# Designing a nanobody against Drosophila UPF0587 protein CG4646

Target sequence: MVRVGLQISATLENVDKLETSHPDYSFFLKLKCSNCGEQSDKWHDITESERVQQDSRNAAGFNFFMKCKMCSRENSIDIVDKSNAPYTADDSGAFKTIVVFECRGAEPVEFSPRVGWRVSSAENGQQFEEVDLSEDDWVEYDQKNNNSVGIYEFASKFIKLKK

Starting nanobody, numbered sequentially: AVQLQASGGGFVQPGGSLRLSCAASGFTSSIRIMGWFRQAPGKEREFVSAIFWKIGKTYYADSVKGRFTISRDNSKNTVYLQMNSLRAEDTATYYCARGDKGTLLGDFLSGEADVWGQGTQVTVSS

In silico complex, binder last:
Amino acid sequence: MVRVGLQISATLENVDKLETSHPDYSFFLKLKCSNCGEQSDKWHDITESERVQQDSRNAAGFNFFMKCKMCSRENSIDIVDKSNAPYTADDSGAFKTIVVFECRGAEPVEFSPRVGWRVSSAENGQQFEEVDLSEDDWVEYDQKNNNSVGIYEFASKFIKLKK
Amino acid sequence: AVQLQASGGGFVQPGGSLRLSCAASGFTSSIRIMGWFRQAPGKEREFVSAIFWKIGKTYYADSVKGRFTISRDNSKNTVYLQMNSLRAEDTATYYCARGDKGTLLGDFLSGEADVWGQGTQVTVSS
Repeated sequence: MVRVGLQISATLENVDKLETSHPDYSFFLKLKCSNCGEQSDKWHDITESERVQQDSRNAAGFNFFMKCKMCSRENSIDIVDKSNAPYTADDSGAFKTIVVFECRGAEPVEFSPRVGWRVSSAENGQQFEEVDLSEDDWVEYDQKNNNSVGIYEFASKFIKLKK
Repeated sequence: AVQLQASGGGFVQPGGSLRLSCAASGFTSSIRIMGWFRQAPGKEREFVSAIFWKIGKTYYADSVKGRFTISRDNSKNTVYLQMNSLRAEDTATYYCARGDKGTLLGDFLSGEADVWGQGTQVTVSS
């Protein structure tokens, strides 16, 4: 069992917080089997509020479960409870862990941010829902306050967490 | 060196139309935002319109909304400004501006651009 942090970075313009719409946000991940190294190009969506039961022996289930097609290893991923953290103005330009996965047999190797982010403006606290980061940039102009809001050069990586 | 080549200015009667174009050269993969500013004699340069290059989102000064349309051609690295229903108050030198990676939207809209074109004169008079 390995804990893996998803880190993101972005340059923020007049943004107080950038966060997923947890617990209903879907993390789209590419996975590698840690037993045999098998990696497909398929995106797997993993949502904190959804659990999949493999059988009755695991009544709680997992956020994600898959049997490796090459080596038959059973792979599961859970989102660690209370590990969601916002990316804030003070983080701008640096990588910060925003969520932790508990991985059994599977290892995330790529993240696609897509839609489902929340953004809070630094100037007036205006909220933007369903923000789309698919192109790594997102901008809005706040006409009421003559103020721009921007997220630029969104990037992500995974880090293995120490025991 | 990065350059902007603007064209399409001229003399037109009130209510007429003009189309400006501005082609970017140099490292065009770094373009974040392009747009237009204008300056009338004795006045400060003012924002007219901009387009965020990657996602195509557009911005307009209130004075030109509904009359001017900005667009882009990514294959030619060119921005266009379609100016309709022109008024005497639109008379100015129009400058193409380019903001590269690192330029924030708010900074560009306030006149902070990395590259400026030479300008093209637009004169609206009866």

The structures and binding effects described here come from computation, not from measurement.

## The CDR3 backbone

Does changing the binder's glycine 106 to asparagine make a stronger or weaker binder than the starting design?

Prediction: weaker. The backbone of Gly106 hydrogen-bonds to the target's Glu13 and Ser148. Asparagine keeps only the Glu13 bond, and neighbouring binder residue Leu105 loses its own bond to Glu13. Glycine's flexibility probably helps the loop fit, and it stays.

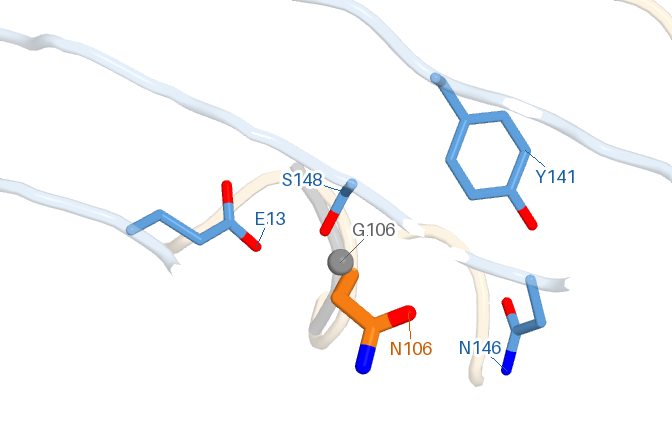
Glycine 106 (gray) to asparagine (orange), with target residues Glu13, Tyr141, Asn146 and Ser148 in blue. Dashes in these pictures mark polar contacts in a single prediction; a bond that most other predictions lack is treated as absent in the text.

Does mutating the binder's leucine 105 to phenylalanine compromise binding?

Prediction: no, it strengthens it. Phe105 still lies against the target's Ser148 and keeps a backbone hydrogen bond to Tyr152, but gives up leucine's contacts with Glu13 and Val139. The ring may fill the space better, though the contacts do not explain the gain. This mutant becomes the best design so far.

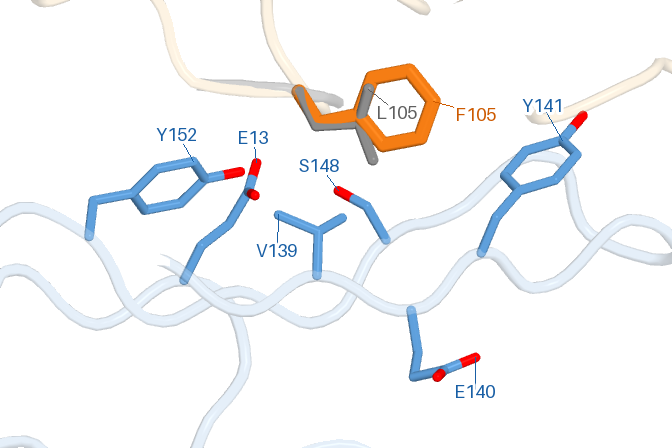
Leucine 105 to phenylalanine, with target residues including Glu13, Val139, Ser148 and Tyr152.

## Side chains across the three loops

Suppose we order the mutant taking binder lysine 57 to glycine. Does it bind better or worse than the best design so far?

Prediction: neither, it is about the same. Lys57 forms a salt bridge with the target's Glu140 and a hydrogen bond to the Val139 backbone, and glycine loses both. Such polar contacts may barely repay the cost of displacing water. Lysine stays.

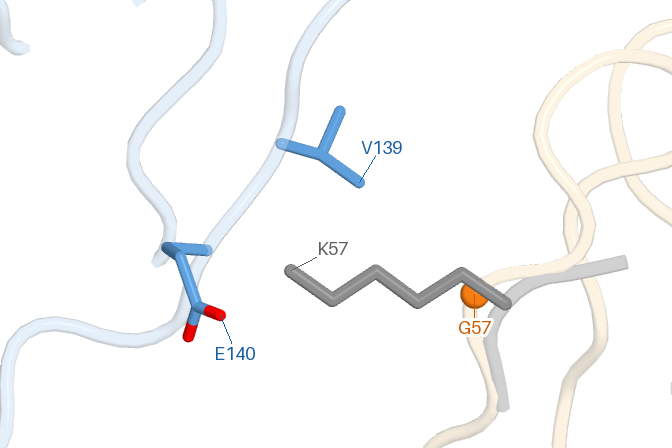
Lysine 57 to glycine, with target residues Val139 and Glu140.

What verdict would you give changing the binder's leucine 109 to methionine?

Prediction: unfavourable; binding goes down. Leu109 only grazes the target's Ser148, and methionine finds no lasting contact. So small a difference hardly explains the drop, although leucine may help shape the loop.

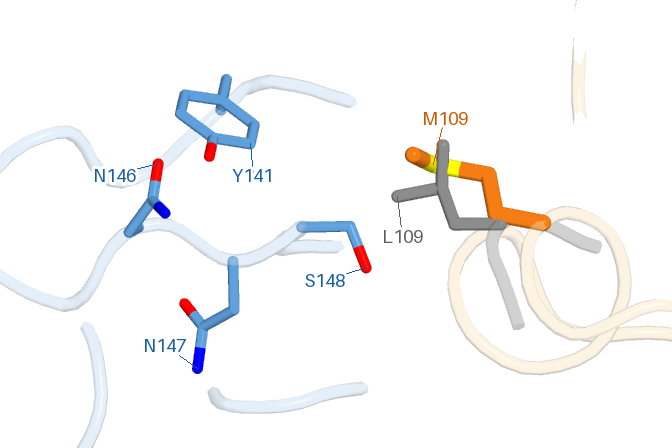
Leucine 109 to methionine, with target residues Tyr141, Asn146, Asn147 and Ser148.

How would mutating the binder's arginine 32 to proline change its engagement with the target?

Prediction: it weakens engagement greatly. Arg32, in CDR1, forms salt bridges with the target's Asp137 and Glu153 and rests against Tyr152. Proline does none of this. Losing a positive charge among acidic residues is a likely cause, but this mutant alone cannot separate that from proline's constraint on the backbone.

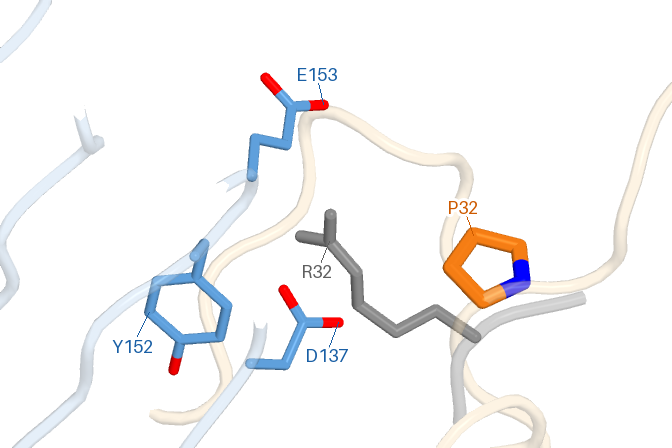
Arginine 32 to proline, with target residues Asp137, Tyr152 and Glu153.

With its phenylalanine 52 changed to leucine, is the binder stronger or weaker than the best design so far?

Prediction: weaker. Either side chain touches the target's Val139, but in the mutant the binder's Phe105 comes away from target Ser148. The broader aromatic ring may support the surrounding interface in a way leucine cannot.

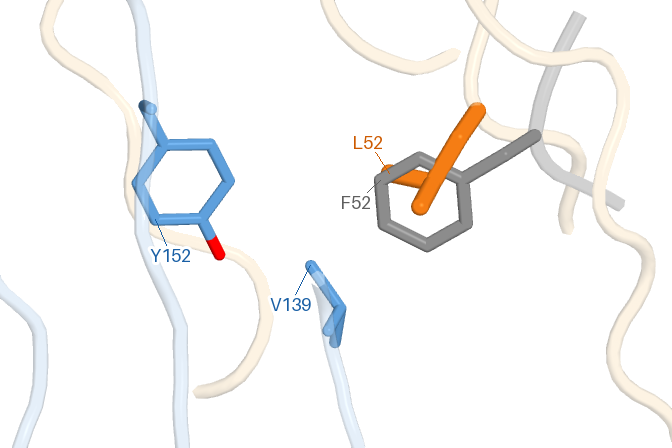
Phenylalanine 52 to leucine, with target residues Val139 and Tyr152.

Does binding suffer when we change the binder's phenylalanine 105 to isoleucine?

Prediction: yes, binding is compromised. Isoleucine recovers the original leucine's contacts with target Glu13 and Val139, but loses Ser148. Beside it, binder Leu104 leaves target Tyr152, and binder Gly106 loses its hydrogen bond to Ser148. Phenylalanine outperforms both aliphatic residues, which suggests that a ring seats this loop better.

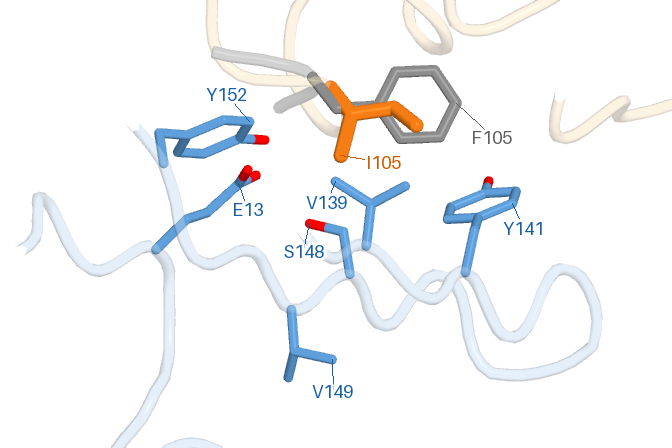
Phenylalanine 105 to isoleucine, with target residues including Glu13, Val139, Ser148 and Tyr152.

## Around the target's acidic loop and adjoining strand

If we order the mutant taking binder tyrosine 59 to isoleucine, should we expect better or worse binding?

Prediction: about the same as the best design so far. Tyr59 hydrogen-bonds to the target's Val139 backbone and lies against Glu140 and Tyr141. Isoleucine keeps only the Tyr141 contact, so the hydrogen bond appears dispensable. The mutation is not carried forward.

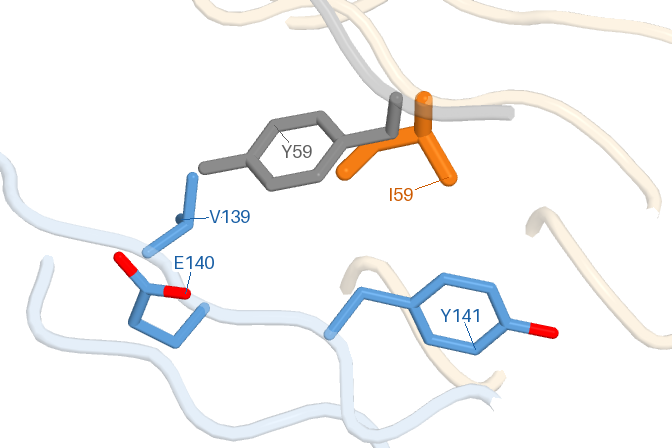
Tyrosine 59 to isoleucine, with target residues Val139, Glu140 and Tyr141.

What is your verdict on changing the binder's leucine 109 to isoleucine?

Prediction: probably unfavourable. Isoleucine trades a glancing contact with target Ser148 for packing against Tyr141, while the binder's Phe105 and Gly106 both lose hold of Ser148. A differently shaped side chain may shift the loop, and leucine stays.

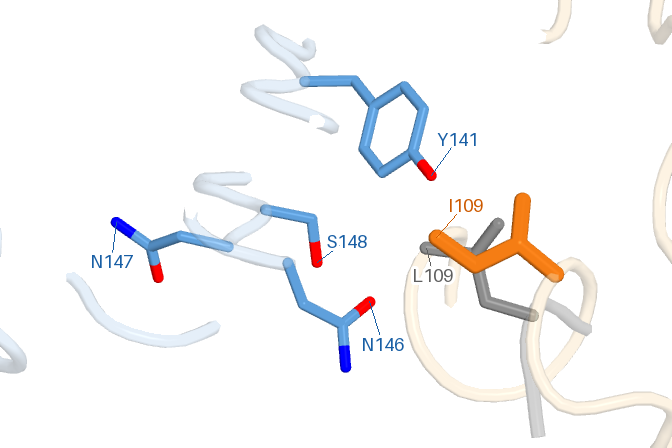
Leucine 109 to isoleucine, with target residues Tyr141, Asn146, Asn147 and Ser148.

What happens to engagement if we mutate the binder's isoleucine 55 to arginine?

Prediction: it is essentially unchanged. Arginine preserves the contact with target Glu135 and adds a salt bridge to Asp137. However, binder Arg32 slips off target Tyr152, and binder Lys57 loses its salt bridge to Glu140. Gains and losses may cancel, and isoleucine stays.

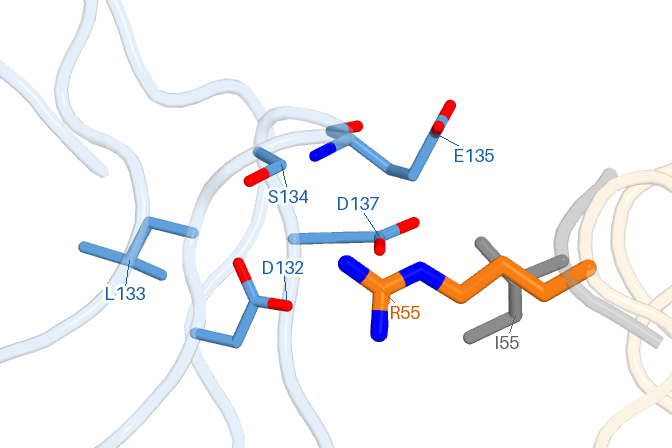
Isoleucine 55 to arginine, with target residues including Ser134, Glu135 and Asp137.

Does changing the binder's arginine 32 to isoleucine give a stronger or weaker binder?

Prediction: far weaker. Like proline, isoleucine loses the target's Asp137, Tyr152 and Glu153. Because it does so without proline's backbone constraint, the missing long, positively charged side chain is the likelier explanation for both results.

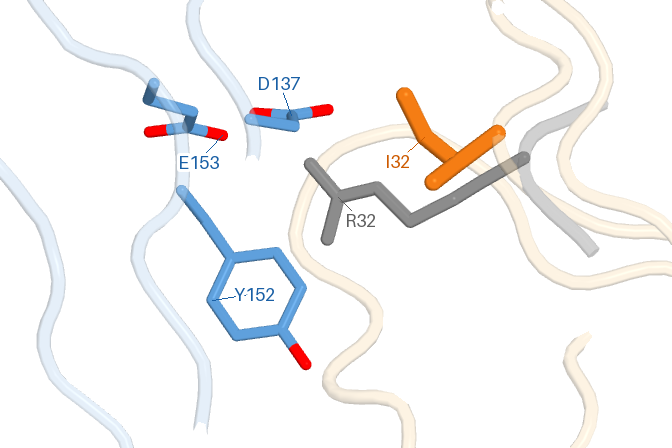
Arginine 32 to isoleucine, with target residues Asp137, Tyr152 and Glu153.

Is binding compromised by mutating the binder's lysine 57 to asparagine?

Prediction: no, it holds at about the same level. Asparagine keeps the hydrogen bond to the target's Val139 backbone and settles against that residue, but loses the Glu140 salt bridge. As with glycine, the charge seems to matter little. Lysine remains.

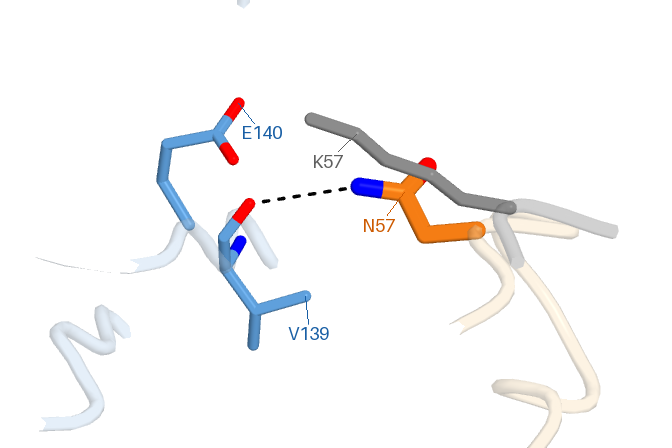
Lysine 57 to asparagine, with target residues Val139 and Glu140.

Before ordering the mutant taking binder tyrosine 59 to phenylalanine, would you expect it to bind better or worse?

Prediction: better; binding improves. Removing the hydroxyl replaces the hydrogen bond to target Val139 with packing, while the ring stays against Glu140 and Tyr141. Phenylalanine may avoid the cost of burying a polar group while covering more of the strand than isoleucine does. It joins Phe105 in the best design so far.

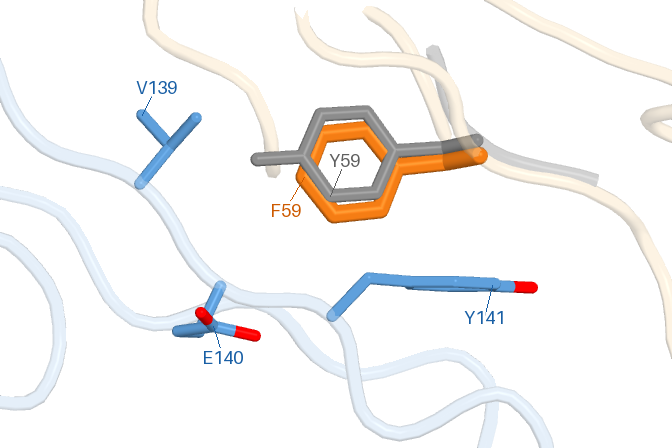
Tyrosine 59 to phenylalanine, with target residues Val139, Glu140 and Tyr141.

## The flank of CDR3

How would you judge changing the binder's aspartate 107 to leucine?

Prediction: neutral; binding is flat. Asp107 has no stable partner on the target, and leucine merely brushes the target's Glu13. New contacts elsewhere, including a salt bridge from binder Lys54 to target Glu135, bring no clear benefit. Aspartate stays.

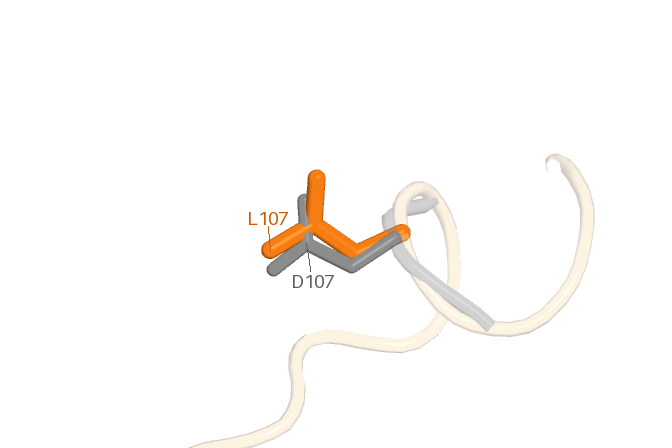
Aspartate 107 to leucine, with no target residue near enough to show.

How would mutating the binder's leucine 109 to tyrosine affect engagement?

Prediction: it weakens engagement. In the best design so far, Leu109 rests against target Tyr141. Tyrosine keeps that contact and adds packing and a hydrogen bond with Gln143, but binder Phe59 loses target Glu140 and binder Phe105 loses Ser148. As with methionine and isoleucine, fit within the loop may matter more than reach toward the target.

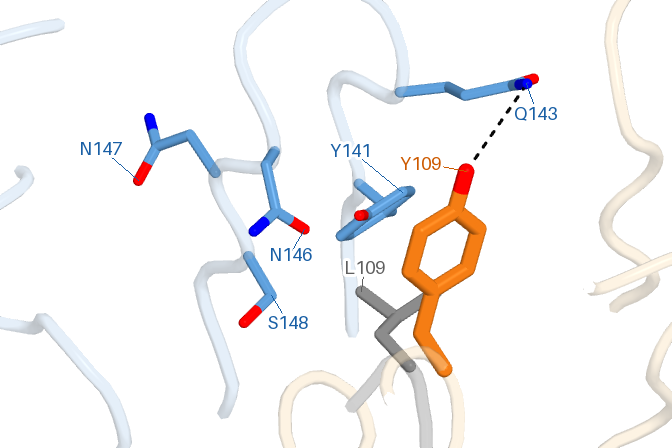
Leucine 109 to tyrosine, with target residues including Tyr141, Gln143 and Ser148.

Does changing the binder's glutamate 112 to lysine make it stronger or weaker than the best design so far?

Prediction: slightly stronger. Neither residue makes a persistent contact with the target, so contacts do not explain the gain. Reversing the charge may improve long-range attraction to this acidic site. The mutation is kept.

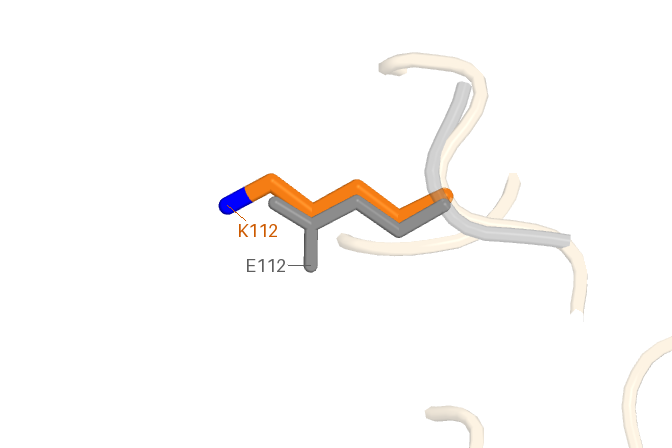
Glutamate 112 to lysine, with no target residue near enough to show.

## The whole interface

The best design overall combines tyrosine 59 to phenylalanine, leucine 105 to phenylalanine and glutamate 112 to lysine. It is predicted to bind far better than the starting nanobody, and its interface is modelled with confidence.

Final sequence: AVQLQASGGGFVQPGGSLRLSCAASGFTSSIRIMGWFRQAPGKEREFVSAIFWKIGKTFYADSVKGRFTISRDNSKNTVYLQMNSLRAEDTATYYCARGDKGTLFGDFLSGKADVWGQGTQVTVSS

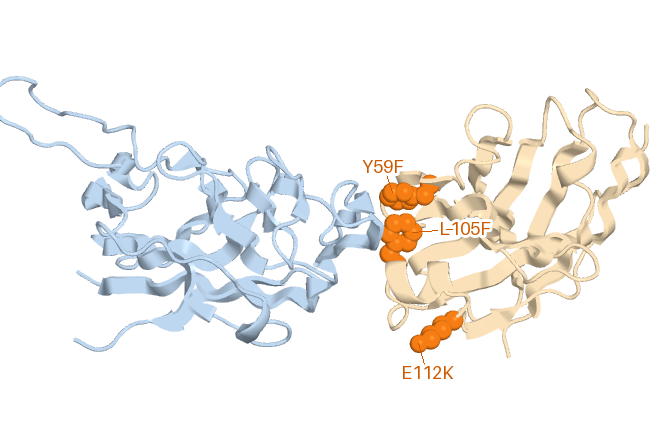
The final complex, with the target in pale blue, the binder in pale orange and the mutated side chains as orange spheres.

So what does this target want from a binder? The predictions most strongly favour keeping arginine at binder position 32, facing the target's Tyr152 and Glu153. They favour phenylalanine at 52 and 59, along the target strand from Val139 to Tyr141. In CDR3 they favour phenylalanine at 105 and glycine at 106, whose backbones hydrogen-bond to the target's Glu13, Ser148 and Tyr152, together with leucine at 109. Lysine at 112 adds a small predicted benefit, while positions 55, 57 and 107 tolerate the mutations tried.

The predictions argue against removing the binder's Arg32, swapping the rings at 52 or 105 for aliphatic side chains, or replacing Gly106 or Leu109. They also give little reward for an extra salt bridge or hydrogen bond when existing contacts are lost along the way.